The target is a peptidase A2 domain-containing protein from Archaea.

Target sequence: MGRIYKAVKLSSGKKSEMTVAFVDTGADETVISKRIAKKLDLKMYGEYEALSAAKEKITGKLATVTISDGKIADELVVGVSDQVFMESDEEGVETIIGIDFLQRNNVRLSFKR

Starting binder: SEEESKEFAAEIREFAEENGIELSEEFEKLLERASVKQNQIILDLLVVAVEDGEPDLFDELERAAKRLIAHISDDDFILYSEDEADEVFDFDQ

Predicted structure:
Amino acid sequence: MGRIYKAVKLSSGKKSEMTVAFVDTGADETVISKRIAKKLDLKMYGEYEALSAAKEKITGKLATVTISDGKIADELVVGVSDQVFMESDEEGVETIIGIDFLQRNNVRLSFKR
Amino acid sequence: SEEESKEFAAEIREFAEENGIELSEEFEKLLERASVKQNQIILDLLVVAVEDGEPDLFDELERAAKRLIAHISDDDFILYSEDEADEVFDFDQ
Repeated sequence: MGRIYKAVKLSSGKKSEMTVAFVDTGADETVISKRIAKKLDLKMYGEYEALSAAKEKITGKLATVTISDGKIADELVVGVSDQVFMESDEEGVETIIGIDFLQRNNVRLSFKR
Repeated sequence: SEEESKEFAAEIREFAEENGIELSEEFEKLLERASVKQNQIILDLLVVAVEDGEPDLFDELERAAKRLIAHISDDDFILYSEDEADEVFDFDQ
């Protein structure tokens, strides 16, 4: 079974980053890497916590970022953590789009055959 | 198929030309070697960048494109809007 990807723009103010996000319907929260958060100069606050598939605690900060897929743009509170991506099989992925974004924007999963 | 990949490469070039984007020689070589799905995601990247009005990001995107697509295979899927898909399956579940 293949994985689902989407090109997105992440932005804060005048700063932006283009990336290819992994779409994970099993993730409750959207997460970005620390590199992206630093590039966008995001104000980080609070604590992000999650469990890995191996039941290990994943920690990080929270930040607010705007995510655009070319048709909609939504400002969302996301996790900022590199730990999530160190355990990923997808080398080069620095953004995971979770259920929070998908449900909030009524995204329906579609693909070309 | 190699024909489908070349069709997407041609679509990428046409889109770039319509939007005043000059593709580097190294990027053109990437398009020639990329798989079908890799070229589809490159096109998705370009469309998002143009629709959000950030054409100044293309130099950075060209440098990053190989890394951003390296793990994508033809068995993977790209999230599309209903208006752009030839055939759409609804995965509401």

All structures and binding changes here are computational predictions, not measurements.

## Mutant 1: L79Y, S81Q

Both mutations sit in a binder loop, where L79 rests against target K6, V107 and L109 and S81 hydrogen-bonds to target K71. Under this pair, predicted affinity holds about steady, so the starting design remains our reference. The tyrosine adds contacts with target V23, F111 and D69, but the K71 bond and some contacts further along the tail disappear, perhaps cancelling the gain.

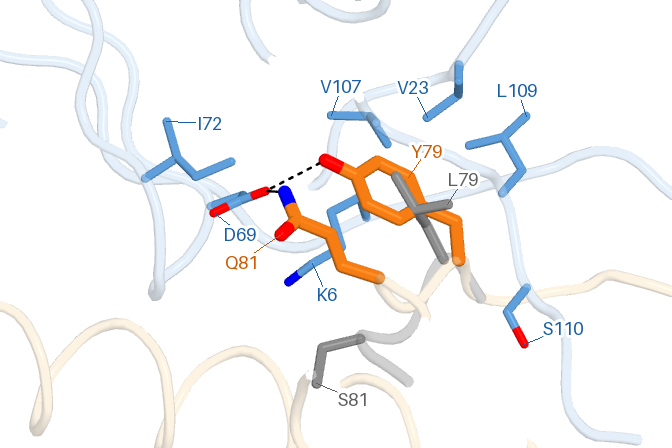
L79Y and S81Q near target K6, V23, D69 and L109, with old side chains gray, new ones orange and target residues blue. Throughout, dashed lines are the polar contacts of just the one model drawn; only those that persist from model to model count as bonds in the text.

## Mutant 2: D76M, E87G

Binder D76 touches target R3 and Y5, hydrogen-bonding to R3's backbone, while binder E87 lies against target R113. If we introduce both mutations, the model shows much looser binding. Methionine keeps only Y5 and glycine makes no lasting contact, so losing the acids beside these arginines may be the cost.

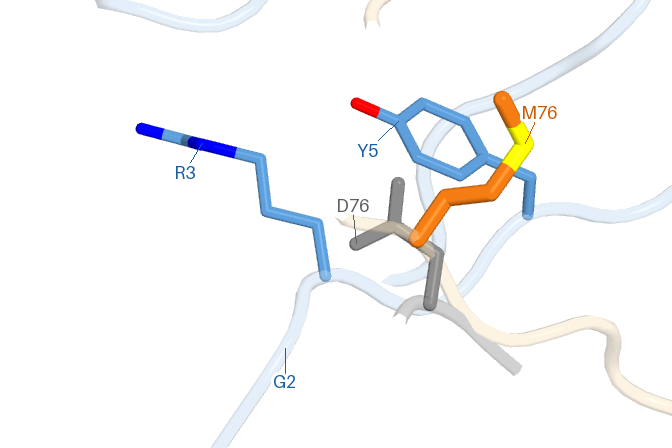
D76M beside target G2, R3 and Y5.

## Mutant 3: L45I, L68G

Binder L45, in helix 3, meets target A7 and V20, and binder L68, in helix 4, meets target T19. The change seems to hurt predicted binding badly, and the model cannot place the binder reliably. Glycine may destabilize its helix, or isoleucine may fit poorly, but we cannot separate the two.

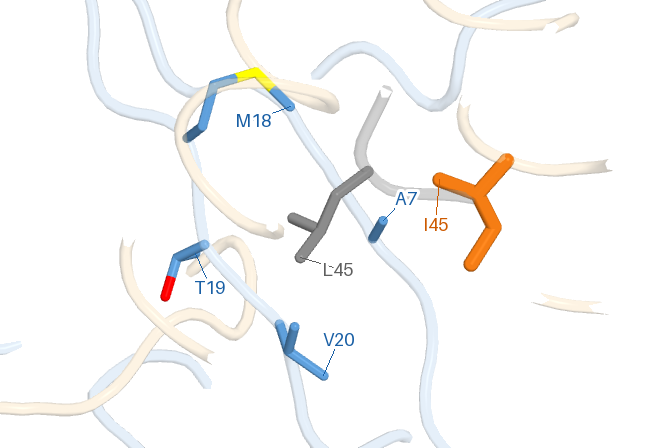
L45I laid onto the earlier pose, near target A7, M18, T19 and V20.

## Mutant 4: F77S, D83S

In the binder's loop, F77 contacts target G2, I4 and F111, and its backbone pairs with target R3 and Y5. Binder D83 has no regular partner. Per the model, these mutations probably lower affinity sharply. S77 keeps the backbone bonds but loses G2 and I4, suggesting that serine is too short here.

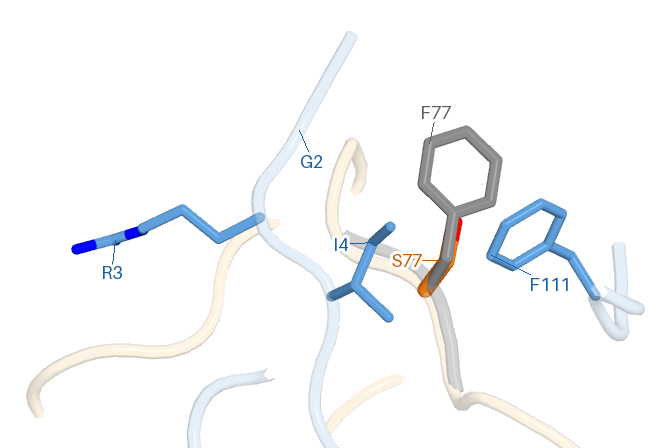
F77S among target G2, R3, I4 and F111.

## Mutant 5: D52E, L61I

Binder D52, in helix 3, forms a salt bridge with target K9 and a hydrogen bond with target S68. Binder L61, in helix 4, just grazes target M18. This variant is predicted to engage the target more strongly and becomes the reference. The longer glutamate keeps both bonds and also reaches the backbone of target G70, while I61 settles against M18. Either improvement in fit could explain the gain.

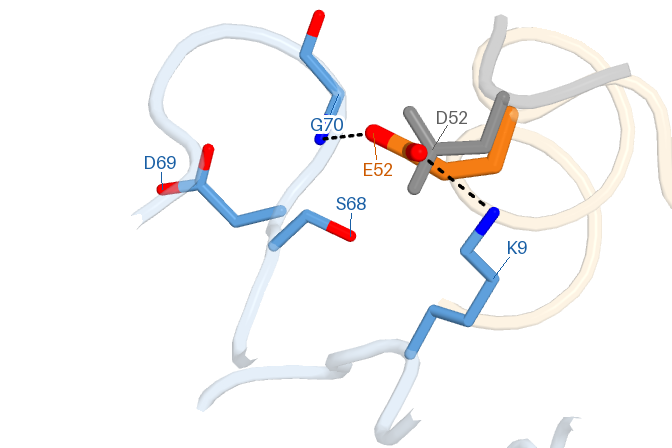
D52E with target K9, S68, D69 and G70.

## Mutant 6: L57G, E87L, D92A

Binder L57 covers target S16 and M18 from a loop, binder E87 pairs its backbone with target F111, and binder D92 makes no lasting contact. Under these mutations, predicted affinity goes down. G57 hardly reaches M18, I61 loses it too, and L87 drops the backbone pairing. Uncovering the hydrophobic methionine plausibly contributes.

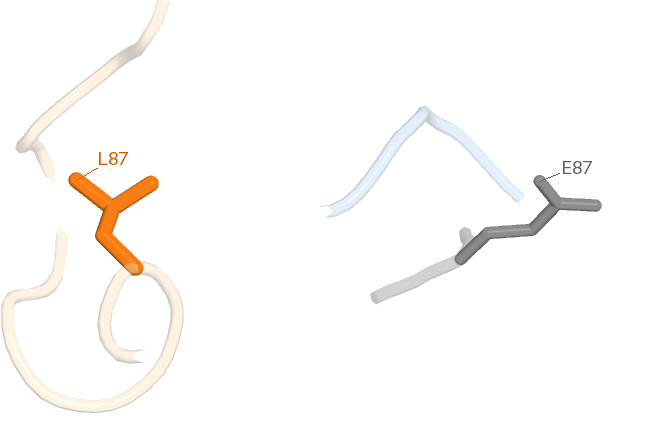
E87L, with the old binder laid onto the new pose and no target residue close enough to draw.

## Mutant 7: V48F, I72Y, I78L

Binder V48, in helix 3, nestles among target A7, V8, M18 and D69. In the binder's loop, I72 touches target Y5 and G92, and I78 touches target F111 and pairs with the R3 and Y5 backbone. If we introduce all three mutations, we see much looser predicted binding. F48 reaches more residues, but binder D44 loses its bonds to target K6 and A7, L78 loses the pairing, and Y72 keeps only Y5. The bulky ring may be prying the helix away.

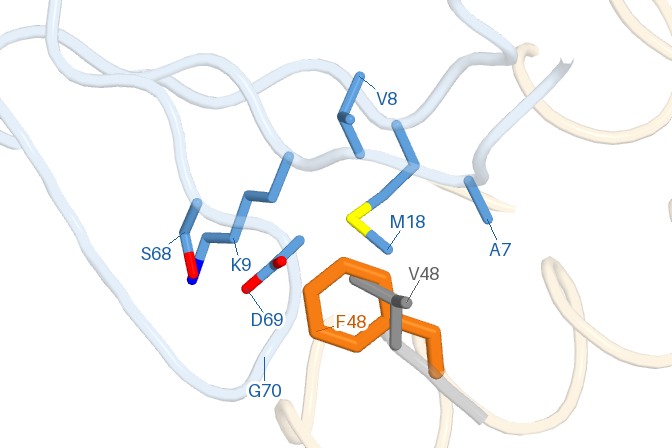
V48F among target A7, V8, K9, M18 and S68 to G70.

## Mutant 8: V48A, E82I

Binder V48 now gets a smaller replacement at its site by target A7 and M18, and binder E82, which lies against target R108, becomes hydrophobic. The change seems to hurt modelled binding severely. I82 finds target D69, I72, F101 and V107, but A48 only brushes A7 and M18, and its helix neighbors lose contacts. Valine may be about the size this spot needs, though neither replacement is tested alone.

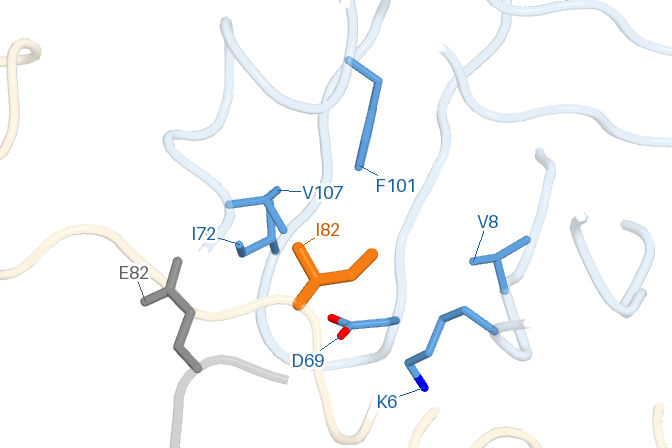
E82I near target D69, I72, F101 and V107, with the old binder laid onto the new pose.

## Mutant 9: L57Q, R63I, D74K

Binder L57 covers target S16 and M18, binder R63 in helix 4 makes a salt bridge with target E94, and binder D74 has no regular partner. Per the model, the trio probably cuts affinity steeply. Q57 hydrogen-bonds to S16 and M18, but I63 loses hold of the target. The new bonds apparently cannot replace the hydrophobic cover, the salt bridge, or both.

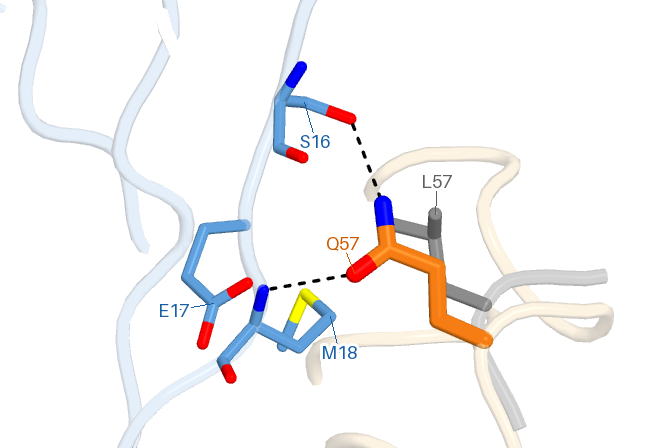
L57Q beside target S16, E17 and M18.

## Mutant 10: L31I, D75K, F77K

Binder L31, in helix 2, and loop residue D75 make no lasting target contact, while binder F77 now lies against target R3 and Y5. This variant is predicted to engage the target more strongly, and all three mutations enter the reference. I31 stays off the interface. K75 pairs its backbone with target G2, and K77 pairs with R3 and Y5 while touching target M1 and F111.

The loop may simply lie better along the target's N-terminus. Lysine's long carbon chain could also supply packing at position 77 that serine cannot.

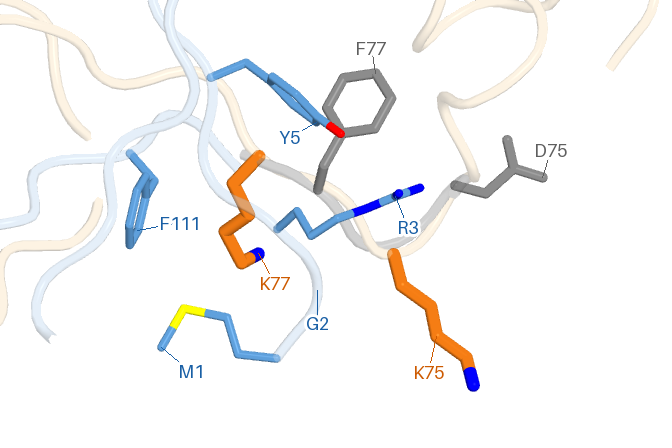
F77K and D75K along target M1, G2, R3, Y5 and F111.

## Mutant 11: E60Q, S81E

Binder E60, in helix 4, forms a salt bridge with target K39 but also sits near the like-charged target E17. Binder S81 touches target K71. Under these mutations, predicted affinity falls sharply. Q60 trades the salt bridge for hydrogen bonds to the backbone of target S16 and M18, and E81 still touches K71. Several hydrophobic contacts fade elsewhere, but the cause of so large a drop is unclear.

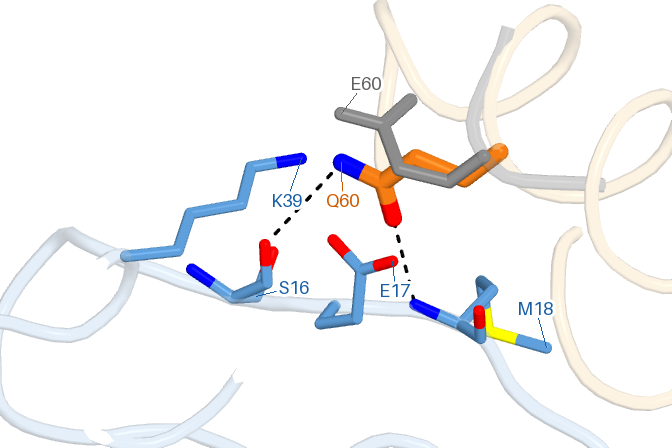
E60Q near target S16, E17, M18 and K39.

## Mutant 12: E60Q, L79E

Alongside binder E60, the partner of target K39, we change binder L79, which contacts target K6 and L109 and pairs its backbone with target Y5. If we introduce both mutations, the model shows much looser binding. Q60 again loses K39, E79 lets go of the target, and the binder shifts. A charge is probably unwelcome in the leucine's largely hydrophobic site.

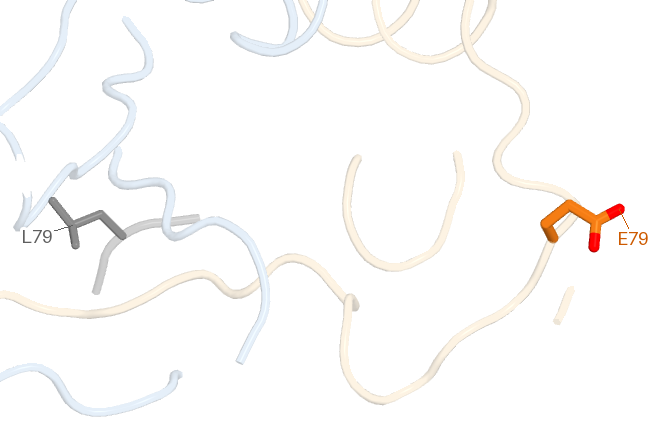
L79E, with the old binder laid onto the new pose and no target residue close enough to draw.

## Mutant 13: S81E, E82D

In the binder's loop, S81 touches target K71 and E82 makes a salt bridge with target R108. The change seems to do little to predicted binding, and the reference stays. Neither new side chain holds a contact, so these interactions look dispensable, perhaps offset by binder L79 gaining target I4 and V107.

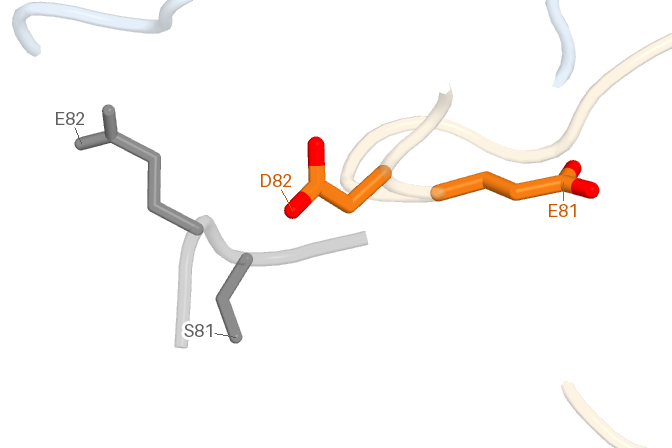
E82D and S81E, with the old binder laid onto the new pose and no target residue close enough to draw.

## Mutant 14: E51G, L68Y, L79E

Binder E51 skims target D69 and G70, binder L68 contacts target Y5, V20 and V93, and binder L79 sits against target K6 and L109. Per the model, this set probably lowers affinity. G51 remains marginal, and Y68 hydrogen-bonds to target T19, R35 and E94. But E79 again detaches and the pose moves, making it the likeliest cause.

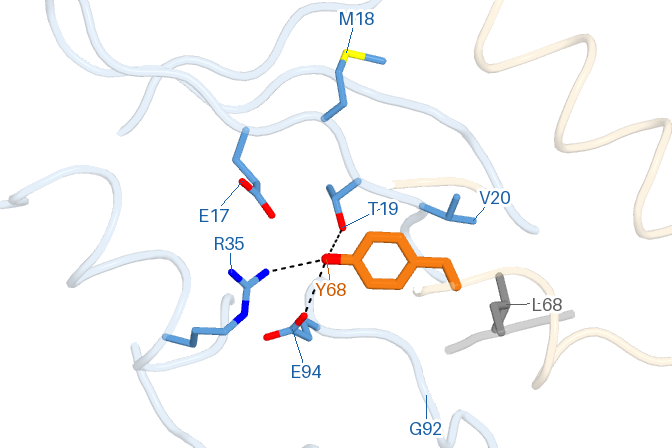
L68Y near target T19, V20, R35 and E94.

## Mutant 15: E60Q, L79E, S81E

These mutations replace the binder residues facing target K39, L109 and K71, respectively. The variant is predicted to engage the target far less strongly than the reference. Both new glutamates lack steady partners, the binder shifts, and its L57 leaves target S16 and M18. Disturbing the loop may unsettle distant parts of the interface.

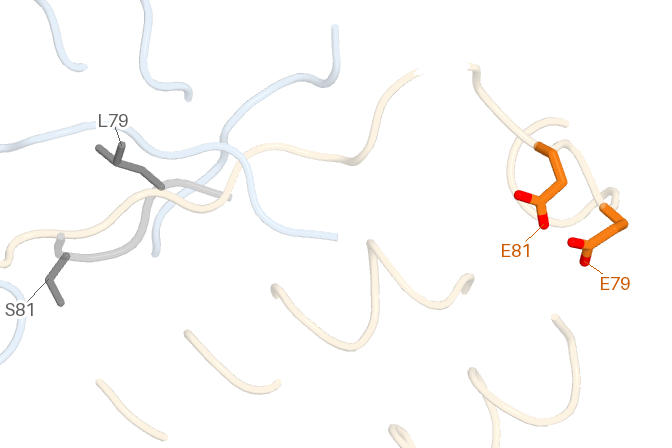
L79E and S81E, with the old binder laid onto the new pose and no target residue close enough to draw.

## Mutant 16: A10K, E51G, L79E

Binder A10, in helix 1, has no target partner, binder E51 skims target D69 and G70, and binder L79 contacts target K6 and L109. Under these mutations, predicted affinity drops steeply. K10 and G51 offer the target little, E79 detaches, and the pose shifts. Since the other two positions were hardly involved, suspicion falls on L79E.

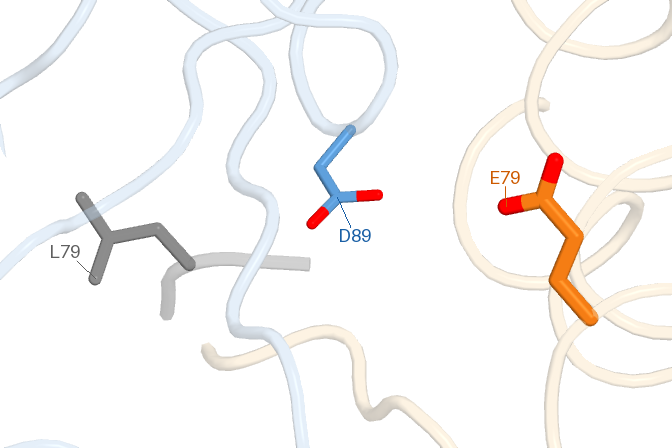
L79E near target D89, with the old binder laid onto the new pose.

## Mutant 17: H71E, K75V, E82K

Binder H71, in helix 4, hydrogen-bonds to target R3 and E91. Binder K75 pairs with target G2, and binder E82 bridges to target R108. If we introduce these mutations, we see looser predicted binding. V75 and K82 lose their partners and the pose shifts. E71 now sits near the acidic E91, so repulsion may contribute.

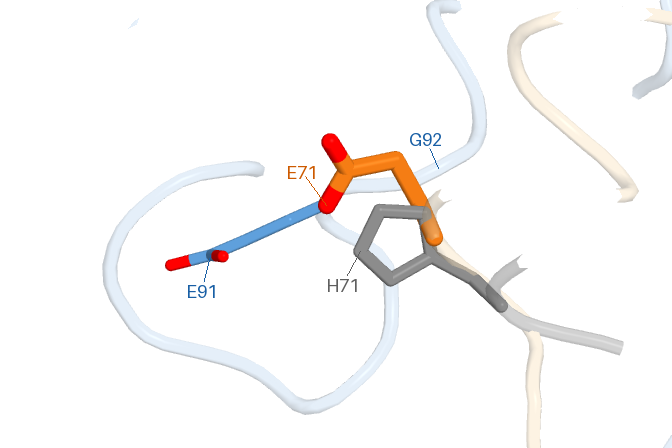
H71E near target E91 and G92, with the old binder laid onto the new pose.

## Mutant 18: R63Q, R67Q

Both arginines project from binder helix 4 to form salt bridges with target E94, and R67 also hydrogen-bonds to the backbone of target E91 and G92. The change seems to hurt predicted binding. Q63 loses contact and Q67 just brushes G92, suggesting that this acidic target loop prefers long, positive side chains.

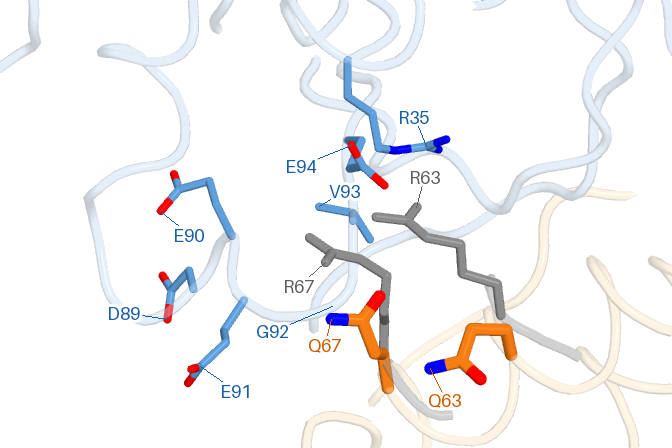
R67Q and R63Q by target R35 and the D89 to E94 loop.

## Mutant 19: A49M, E60Q, L68Y

Binder A49, in helix 3, touches target M18, binder E60 bridges to target K39, and binder L68 contacts target Y5, V20 and V93. Per the model, these mutations probably leave affinity about the same, so we keep the reference. M49 hardly meets M18, Q60 bonds to the target backbone, and Y68 bonds to target T19, R35 and E94. E60Q is therefore tolerable in some company, possibly because the tyrosine compensates.

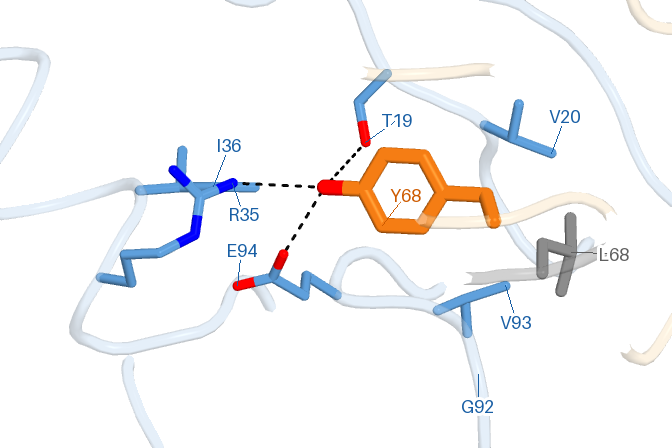
L68Y among target T19, V20, R35, V93 and E94.

## What this target wants

The best design is mutant 10, which carries L31I, D52E, L61I, D75K and F77K. It has a confidently modelled interface and is predicted to bind far better than the start.

Final binder: SEEESKEFAAEIREFAEENGIELSEEFEKLIERASVKQNQIILDLLVVAVEEGEPDLFDEIERAAKRLIAHISDKDKILYSEDEADEVFDFDQ

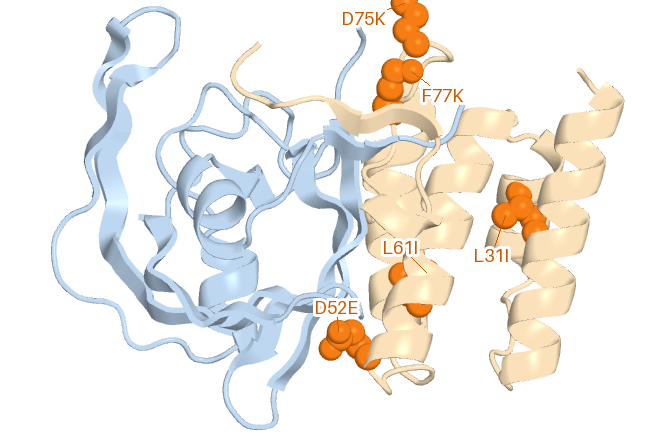
The final complex, with the target pale blue, the binder pale orange and side chains that differ from the start as orange spheres.

Because mutations always come in groups, individual roles remain inferences. The predictions favor medium-sized hydrophobic side chains at binder positions 45, 48, 57 and 61, covering target A7, V8, M18 and V20. Around that patch, they favor glutamate at binder 52 for target K9, S68 and G70, and arginines at binder 63 and 67 for target E94.

They also favor a binder loop whose backbone pairs with target G2, R3 and Y5, with aspartate at 76, a long side chain at 77, and leucine or tyrosine at 79. Binder position 68 also accepts leucine or tyrosine, while 81 and 82 can be more forgiving.

The modelled results argue against glutamate at binder 79, a much larger or smaller residue at 48, glycine at 57 or 68, and an acid at 71 facing target E91.